# A minibinder against a bacterial DNA repair methyltransferase

A loop cysteine, followed directly by a lysine and an arginine, marks this site on a bacterial methylphosphotriester-DNA–protein-cysteine S-methyltransferase. The binder is a helical miniprotein of 67 residues. Every structure and outcome here comes from prediction rather than measurement.

Target sequence: MIQNERIIDEYYKMLVEKNSKYEGIFFVGVKTTGIFCRPTCPAKKPKKENCEFFQTAKEATLASYRPCKRCQPVNYSPLS

Starting binder: SRNMRELRRLIDMISDAYYGKPPDFPKRADDIMDEIEDALAAVLKAGSASDAQIRRIRALADRLANQ

Here is the predicted structure of the unmutated complex.
């Protein structure tokens, strides 16, 4: 789990902007629903205080977050 | 506790209703999710859920499912 406040502020900004350059760089855990998402998930953005940030999907899973069914952060499938 | 088990069931129902749908669902669903986020945050901060909080979250989940 990312704990550096400057990095948390940066990642939250990128989450709000849905910046695709951050795909694979961080994952957001939503404390209220217990799910984690990709930076570009189309769902509404949670409030910053309800977010935790992880470097990997494995890290988010180990913290007991479940993968979002909408953005499917662990079900990567490259274009054929 | 019983209320926390019910809360888990409601969170699963909410997650399926909101996150399991195609990307083009109604904007009104986001407004309902804003209310749900606030209600869940209050329970998370308190570490427990009252009967009244459970009834409110259940009503919000039902509204979301009807979108």
């Amino acid at each position: 789990m990312i704990q550096n406040e400057r990095i948390i502020d940066e990642y939250y900004k990128m989450l709000v902007e849905k910046n695709s350059k951050y795909e694979g760089i961080f994952f957001v855990g939503v404390k209220t629903t217990g799910i984690f998402c990709r930076p570009t998930c189309p769902a509404k953005k949670p409030k910053k205080e309800n977010c935790e940030f992880f470097q990997t999907a494995k890290e988010a899973t180990l913290a007991s977050y479940r993968p979002c069914k909408r953005c499917q952060p662990v079900n990567y499938s490259p274009l054929s | 506790s019983r209320n926390m088990r019910e809360l888990r069931r409601l969170i699963d129902m909410i997650s399926d209703a909101y996150y399991g749908k195609p990307p083009d669902f109604p904007k009104r669903a986001d407004d309902i999710m804003d209310e749900i986020e606030d209600a869940l945050a209050a329970v998370l901060k308190a570490g427990s859920a009252s009967d009244a909080q459970i009834r409110r979250i259940r009503a919000l989940a039902d509204r979301l499912a009807n979108q």

Binder helix 1 lies against target Thr33, Ile35, Ala43 and Cys68, while helix 2 meets target Thr32 and the loop from Lys44 to Asn50. Each trial mutates the working design, meaning the best binder so far, and is compared with it.

## The two helices and their connecting loop

Would p.Asp30Val likely compromise the binder's hold on the target? Yes, the predicted hold is far weaker. Asp30, on binder helix 2, only grazes target Lys44, yet with valine the binder cannot be placed reliably. So light a contact hardly explains the loss. The aspartate may offer useful charge near the lysine, or the branched valine may suit the helix poorly. The starting binder remains the working design.

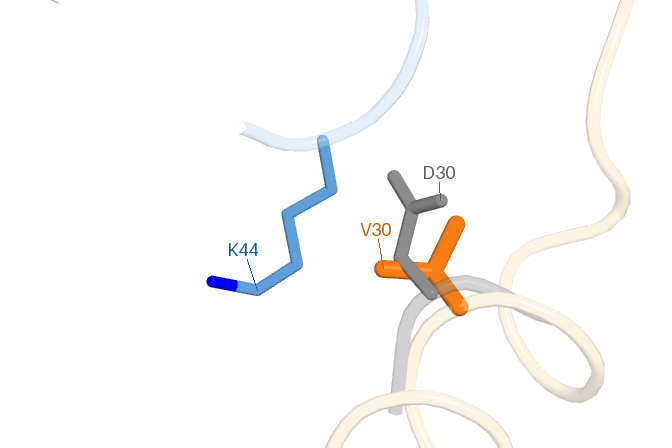
The p.Asp30Val mutation beside target Lys44, with the old side chain gray, the new one orange and target residues blue. Each close-up shows one of several predicted models, with close polar atoms joined by dashes; a bond that most other predictions lack is treated as absent in the text.

Does the p.Tyr18Leu variant bind better or worse than the working design? Far worse, according to the prediction. Tyr18, on binder helix 1, rests against target Ala43 and Lys44 and hydrogen-bonds to the Lys44 backbone. The leucine variant has no dependable binding arrangement. Leucine keeps hydrophobic character but lacks both the flat ring and the hydroxyl, and either could matter here. Tyr18 stays.

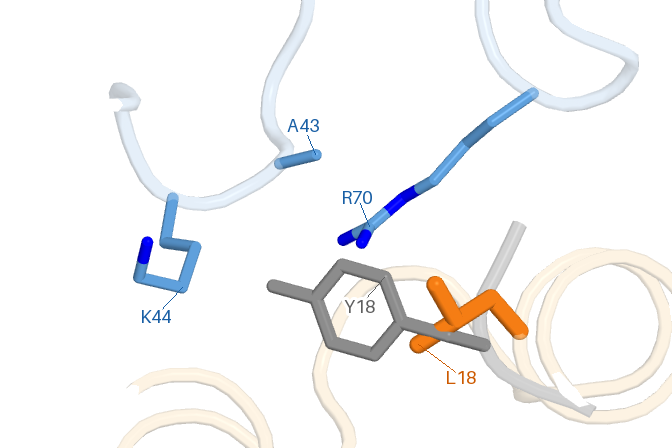
The p.Tyr18Leu variant laid onto the earlier design's pose, with target Ala43, Lys44 and Arg70.

What does p.Asp12Ala do to binding? Nothing notable; predicted binding holds steady. Asp12, on binder helix 1, forms a salt bridge with target Arg66, whereas alanine makes no lasting contact. Elsewhere, binder Leu44 picks up target Thr32. The bridge seems dispensable, perhaps because water competes well for charges at a protein's surface. With no gain, the mutation is not kept.

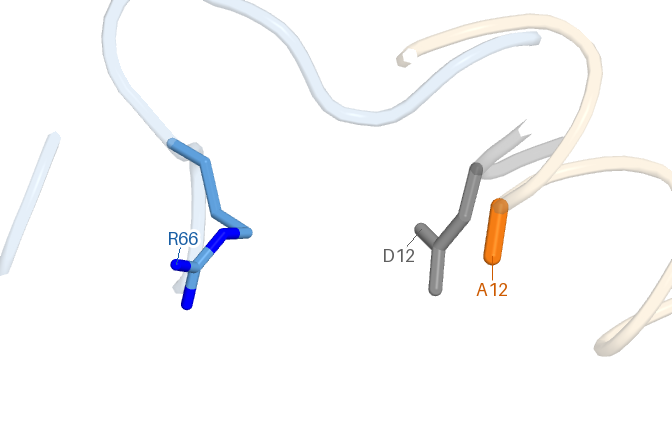
The p.Asp12Ala mutation near target Arg66.

What is the verdict on p.Phe25Tyr/p.Leu40Tyr? It is predicted to be strongly detrimental. Phe25, in the binder's loop, leans on target Arg70, and Leu40, on helix 2, sits against target Thr32. With tyrosine at both positions, the model finds no convincing placement. One mutation adds just a hydroxyl and the other introduces a bulky ring, but this trial alone cannot separate them. The pair is discarded.

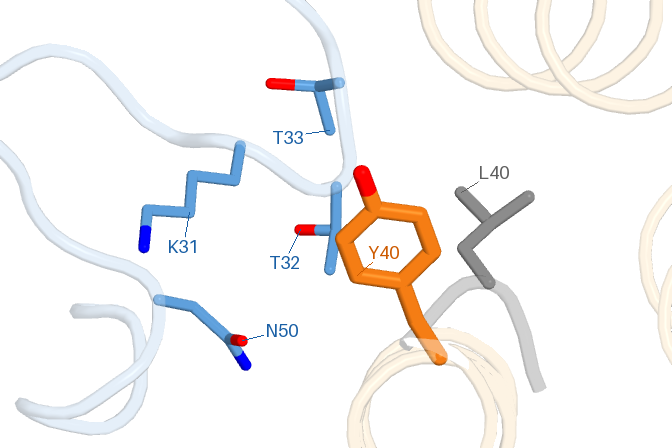
The p.Leu40Tyr mutation among target Lys31, Thr32, Thr33 and Asn50.

How does binding shift, if at all, with p.Phe25Tyr alone? It shows no real shift in the prediction. Where binder Phe25 leans on target Arg70, tyrosine merely brushes Pro42 and Arg70, and binder Leu44 gains contact with target Thr32. Since this mutation is tolerated, the previous loss probably comes from Tyr40, alone or in combination, perhaps through crowding at target Thr32. The working design is unchanged.

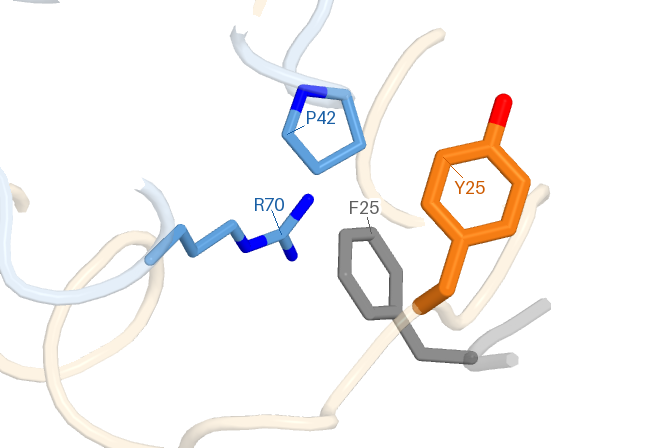
The p.Phe25Tyr mutation near target Pro42 and Arg70.

## The cysteine patch and the lysine loop

Is p.Tyr19Met/p.Ala41Lys likely to loosen the binder's grip? Yes, the computed grip is much poorer. Tyr19, on binder helix 1, nestles among target Thr33, Ile35, Ala43 and Cys68, and its backbone hydrogen-bonds to that of Arg70. Ala41, on helix 2, skims target Thr32 and Asn50. The variant's position on the target is uncertain. Flexible methionine may fill the patch poorly, or lysine may be unwelcome near a basic surface. Neither is tested alone, and neither is kept.

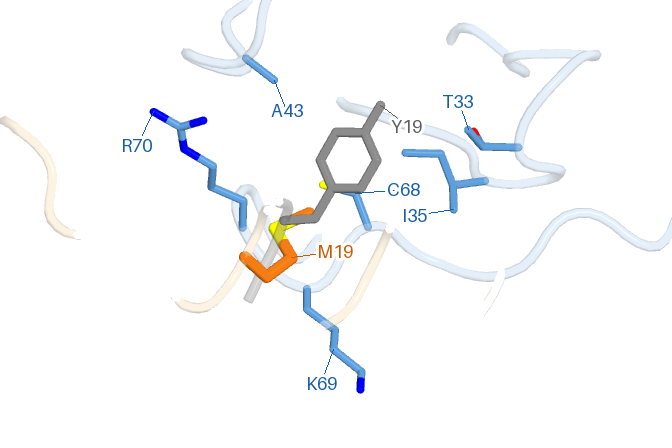
The p.Tyr19Met mutation laid onto the earlier design's pose, with target Thr33, Ile35, Ala43, Cys68, Lys69 and Arg70.

Suppose you are considering ordering p.Asp34Glu/p.Glu37Arg: does it bind better or worse? Predicted binding drops steeply. On binder helix 2, Asp34 and Glu37 both form salt bridges with target Lys44. Glu37 also lies along target Pro46, Lys47 and Asn50, hydrogen-bonding to Asn50 and the Lys47 backbone. No trustworthy complex emerges for the variant. Reversing a charge between lysines is the likelier culprit, although the longer acid at 34 could contribute. Both are set aside.

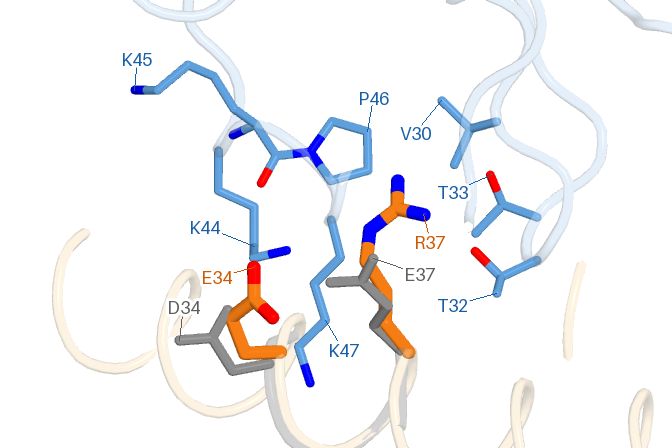
The p.Asp34Glu/p.Glu37Arg variant laid onto the earlier design's pose, with target Thr32, Lys44, Pro46 and Lys47.

What does p.Tyr19Leu/p.Lys21Phe do to binding? It greatly weakens it in the model. Leucine replaces the binder ring that spans the patch around target Ile35 and Cys68, while phenylalanine replaces a loop lysine at the fringe of target Arg70. The variant cannot be positioned with any certainty and is dropped. Both replacements of Tyr19 fare badly, which suggests that its ring matters, though each comes with a second mutation.

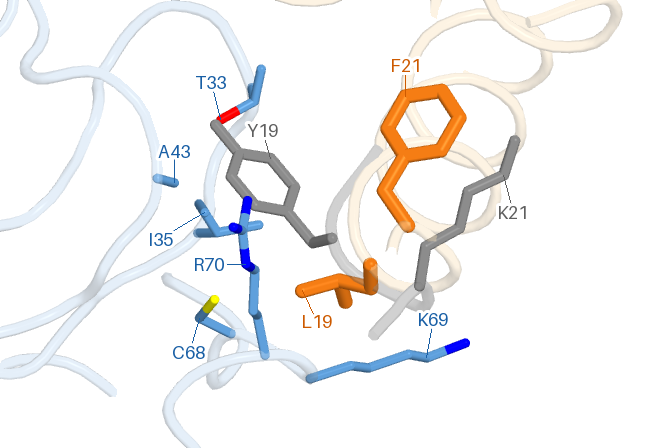
The p.Tyr19Leu/p.Lys21Phe variant laid onto the earlier design's pose, with target Thr33, Ile35, Ala43, Cys68 and Arg70.

And the verdict on p.Glu37Asp? Beneficial, by the prediction. The shorter acid on binder helix 2 keeps the salt bridge with target Lys44 but trades its contacts with Pro46, Lys47 and Asn50 for a hydrogen bond to Thr32. Binder Leu44 also reaches target Thr32, while binder Phe25 leaves target Arg70. In this setting, aspartate may hold the same charge in a better spot with less flexibility. Asp37 enters the working design.

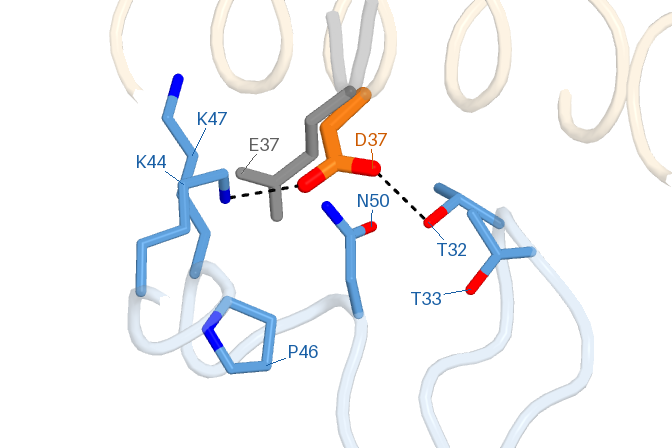
The p.Glu37Asp mutation among target Thr32, Lys44, Pro46, Lys47 and Asn50.

## Around the target's threonines

Can you tell how binding shifts with p.Ser15Asn/p.Phe25Asn? The prediction shifts upward. On binder helix 1, Ser15 hydrogen-bonds to target Arg66, whereas Asn15 bonds to the backbone of Thr33. Binder Leu44 gains contact with target Lys31. Loop position 25 has no stable target contact before or after. A backbone partner may anchor the helix better than a mobile arginine does, but the trial does not isolate Asn15. Both asparagines are carried forward.

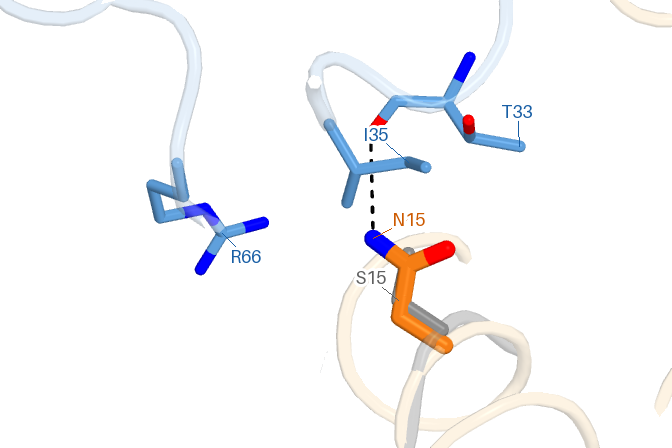
The p.Ser15Asn mutation near target Thr33, Ile35 and Arg66.

Would p.Asp37Gln be likely to undermine the hold on the target? Yes, the modelled hold weakens. Glutamine on binder helix 2 keeps the hydrogen bond to target Thr32 but, being neutral, loses the salt bridge with Lys44. Binder Tyr18 also loses its contact with target Ala43 and its bond to the Lys44 backbone, and binder Met33 parts from that lysine. The negative charge may help keep this loop seated against the binder. Asp37 is retained.

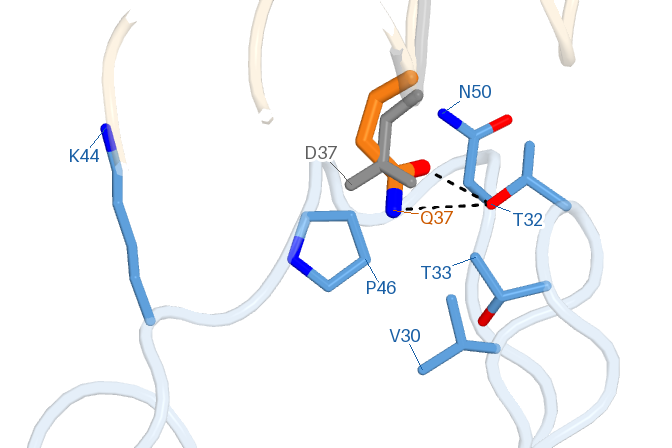
The p.Asp37Gln mutation with target Thr32, Lys44, Pro46 and Asn50.

If you are weighing p.Asp34Pro/p.Asp37Glu, does it bind better or worse than the working design? Better; predicted binding improves. On binder helix 2, Pro34 still touches target Lys44, but neither position now forms a salt bridge with it. Glu37 leaves target Thr32 and returns to Pro46, Lys47 and Asn50, restoring its hydrogen bonds there.

Helix 1 adjusts too. Binder Asn15 meets target Ile35, while binder Tyr19 gains contact with target Thr33 and a backbone hydrogen bond with Lys69. Binder Asp16, Met33 and Leu44 lose their contacts with target Lys69, Lys44 and Lys31, respectively. Proline often bends a helix and may reseat this one so that the longer acid fits well, though it is not tested alone. Both mutations join the working design.

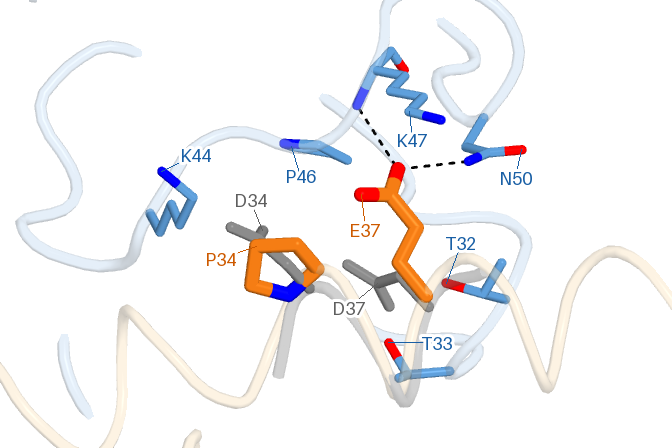
The p.Asp34Pro/p.Asp37Glu mutations with target Thr32, Lys44, Pro46, Lys47 and Asn50.

## The target's basic rim

What effect does p.Asn15Arg/p.Pro23Glu have on binding? It sharply weakens predicted binding. Arg15, on binder helix 1, keeps the bond to the target Thr33 backbone and touches Thr33, Ile35 and Arg66, but brings its positive charge close to that arginine. In the binder loop, Pro23 rests on target Arg70, which Glu23 scarcely reaches. Binder Tyr18 and Tyr19 lose their backbone hydrogen bonds to target Arg70. Repulsion, an altered loop or both could be responsible. The pair is not adopted.

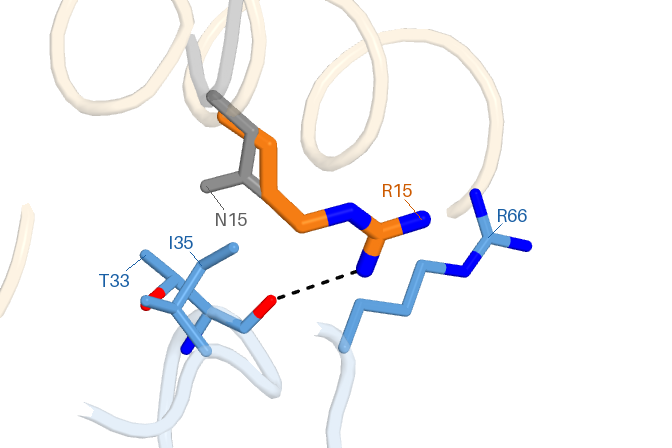
The p.Asn15Arg mutation near target Thr33, Ile35 and Arg66.

What verdict does p.Asn15Glu/p.Gly20Leu receive? Strongly detrimental, as computed. On binder helix 1, Glu15 gives up the target Thr33 backbone and Ile35 for a salt bridge with Arg66 and contact with Lys69. Leu20 presses on target Lys69, which glycine only grazes. Binder Asp16 regains its salt bridge with that lysine, and binder Leu44 meets target Lys31.

However, binder Tyr19 loses target Thr33 and its backbone bond with Lys69, and binder Pro23 comes off target Arg70. The new salt bridges seem a poor exchange for close fit, though either mutation could drive the change. Asn15 and Gly20 stay.

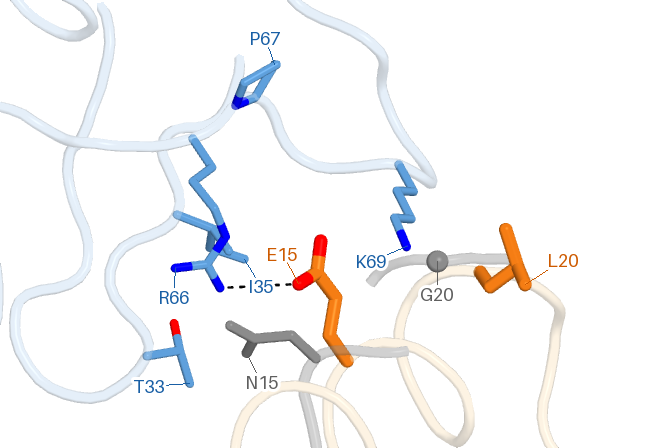
The p.Asn15Glu/p.Gly20Leu mutations with target Thr33, Ile35, Arg66 and Lys69.

Does binding shift at all with p.Glu37Gln? It shifts downward in the prediction. The amide on binder helix 2 hydrogen-bonds to target Thr32, abandoning glutamate's contacts with Pro46, Lys47 and Asn50. The two side chains are nearly the same size, so charge again appears important beside this lysine-rich loop, even without a direct salt bridge. The working design keeps Glu37.

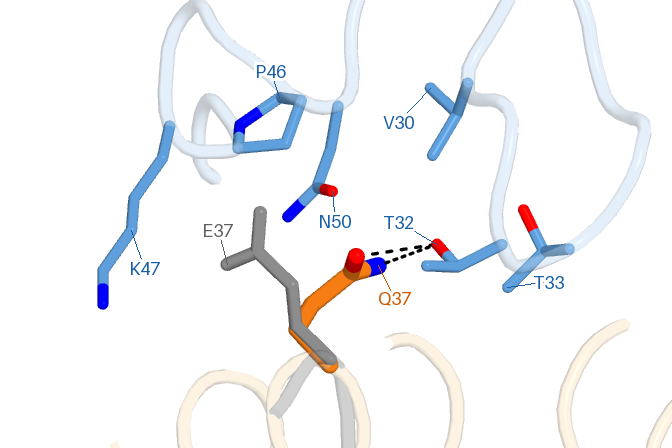
The p.Glu37Gln mutation with target Thr32, Pro46, Lys47 and Asn50.

Would p.Pro23Glu on its own likely compromise the binder's hold? Yes, and the predicted loss is large. In the binder loop, proline's snug contact with target Arg70 gives way to a backbone hydrogen bond, with no salt bridge, and binder Tyr18 loses its own backbone bond to that arginine. Proline's rigidity may shape the loop to receive target Arg70. This mutation could also account for the loss with p.Asn15Arg/p.Pro23Glu, leaving the effect of Arg15 unresolved. Pro23 stays.

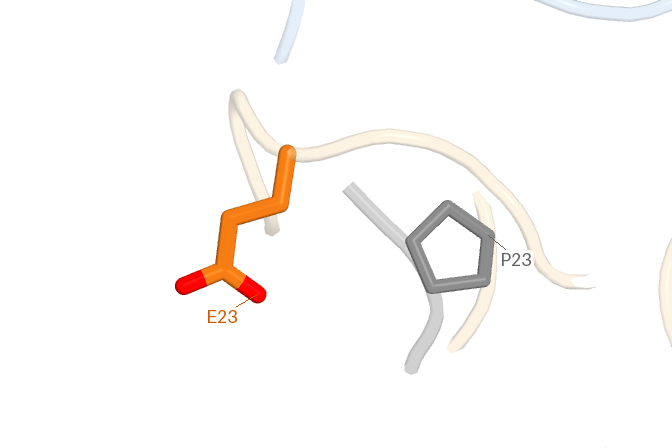
The p.Pro23Glu mutation, with the old binder laid onto the new pose and no target residue close enough to draw.

## What this target wants

The best design overall carries p.Ser15Asn/p.Phe25Asn/p.Asp34Pro, with position 37 back at its original glutamate. It is predicted to bind far better than the starting binder, and its interface is modelled with confidence.

Final binder: SRNMRELRRLIDMINDAYYGKPPDNPKRADDIMPEIEDALAAVLKAGSASDAQIRRIRALADRLANQ

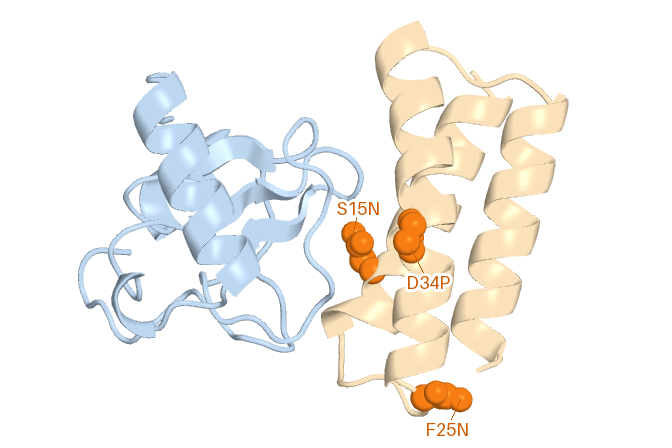
The whole final complex, with the target pale blue, the binder pale orange and side chains that differ from the start as orange spheres.

On binder helix 1, the predictions favor Tyr18 against target Ala43 and the Lys44 backbone and, with less direct evidence, Tyr19 in the patch formed by target Thr33, Ile35, Ala43 and Cys68. Neutral, polar Asn15 reaching the target Thr33 backbone and a small Gly20 accompany the best result. In the binder loop, rigid Pro23 is preferred over glutamate beside target Arg70.

On helix 2, the predictions favor Asp30 near target Lys44 and an acid at 37: aspartate alongside Asp34, or, better still, glutamate together with Pro34. Leucine suits position 40 against target Thr32. Binder positions 12 and 25 appear more forgiving.

The models argue against replacing Tyr18 or Tyr19 with nonaromatic side chains, removing the negative charge at 30 or 37, and probably placing a bulky ring at 40. Although the site is basic, adding acids is not enough: extra salt bridges bring no predicted benefit here when close packing and backbone hydrogen bonds are lost with them.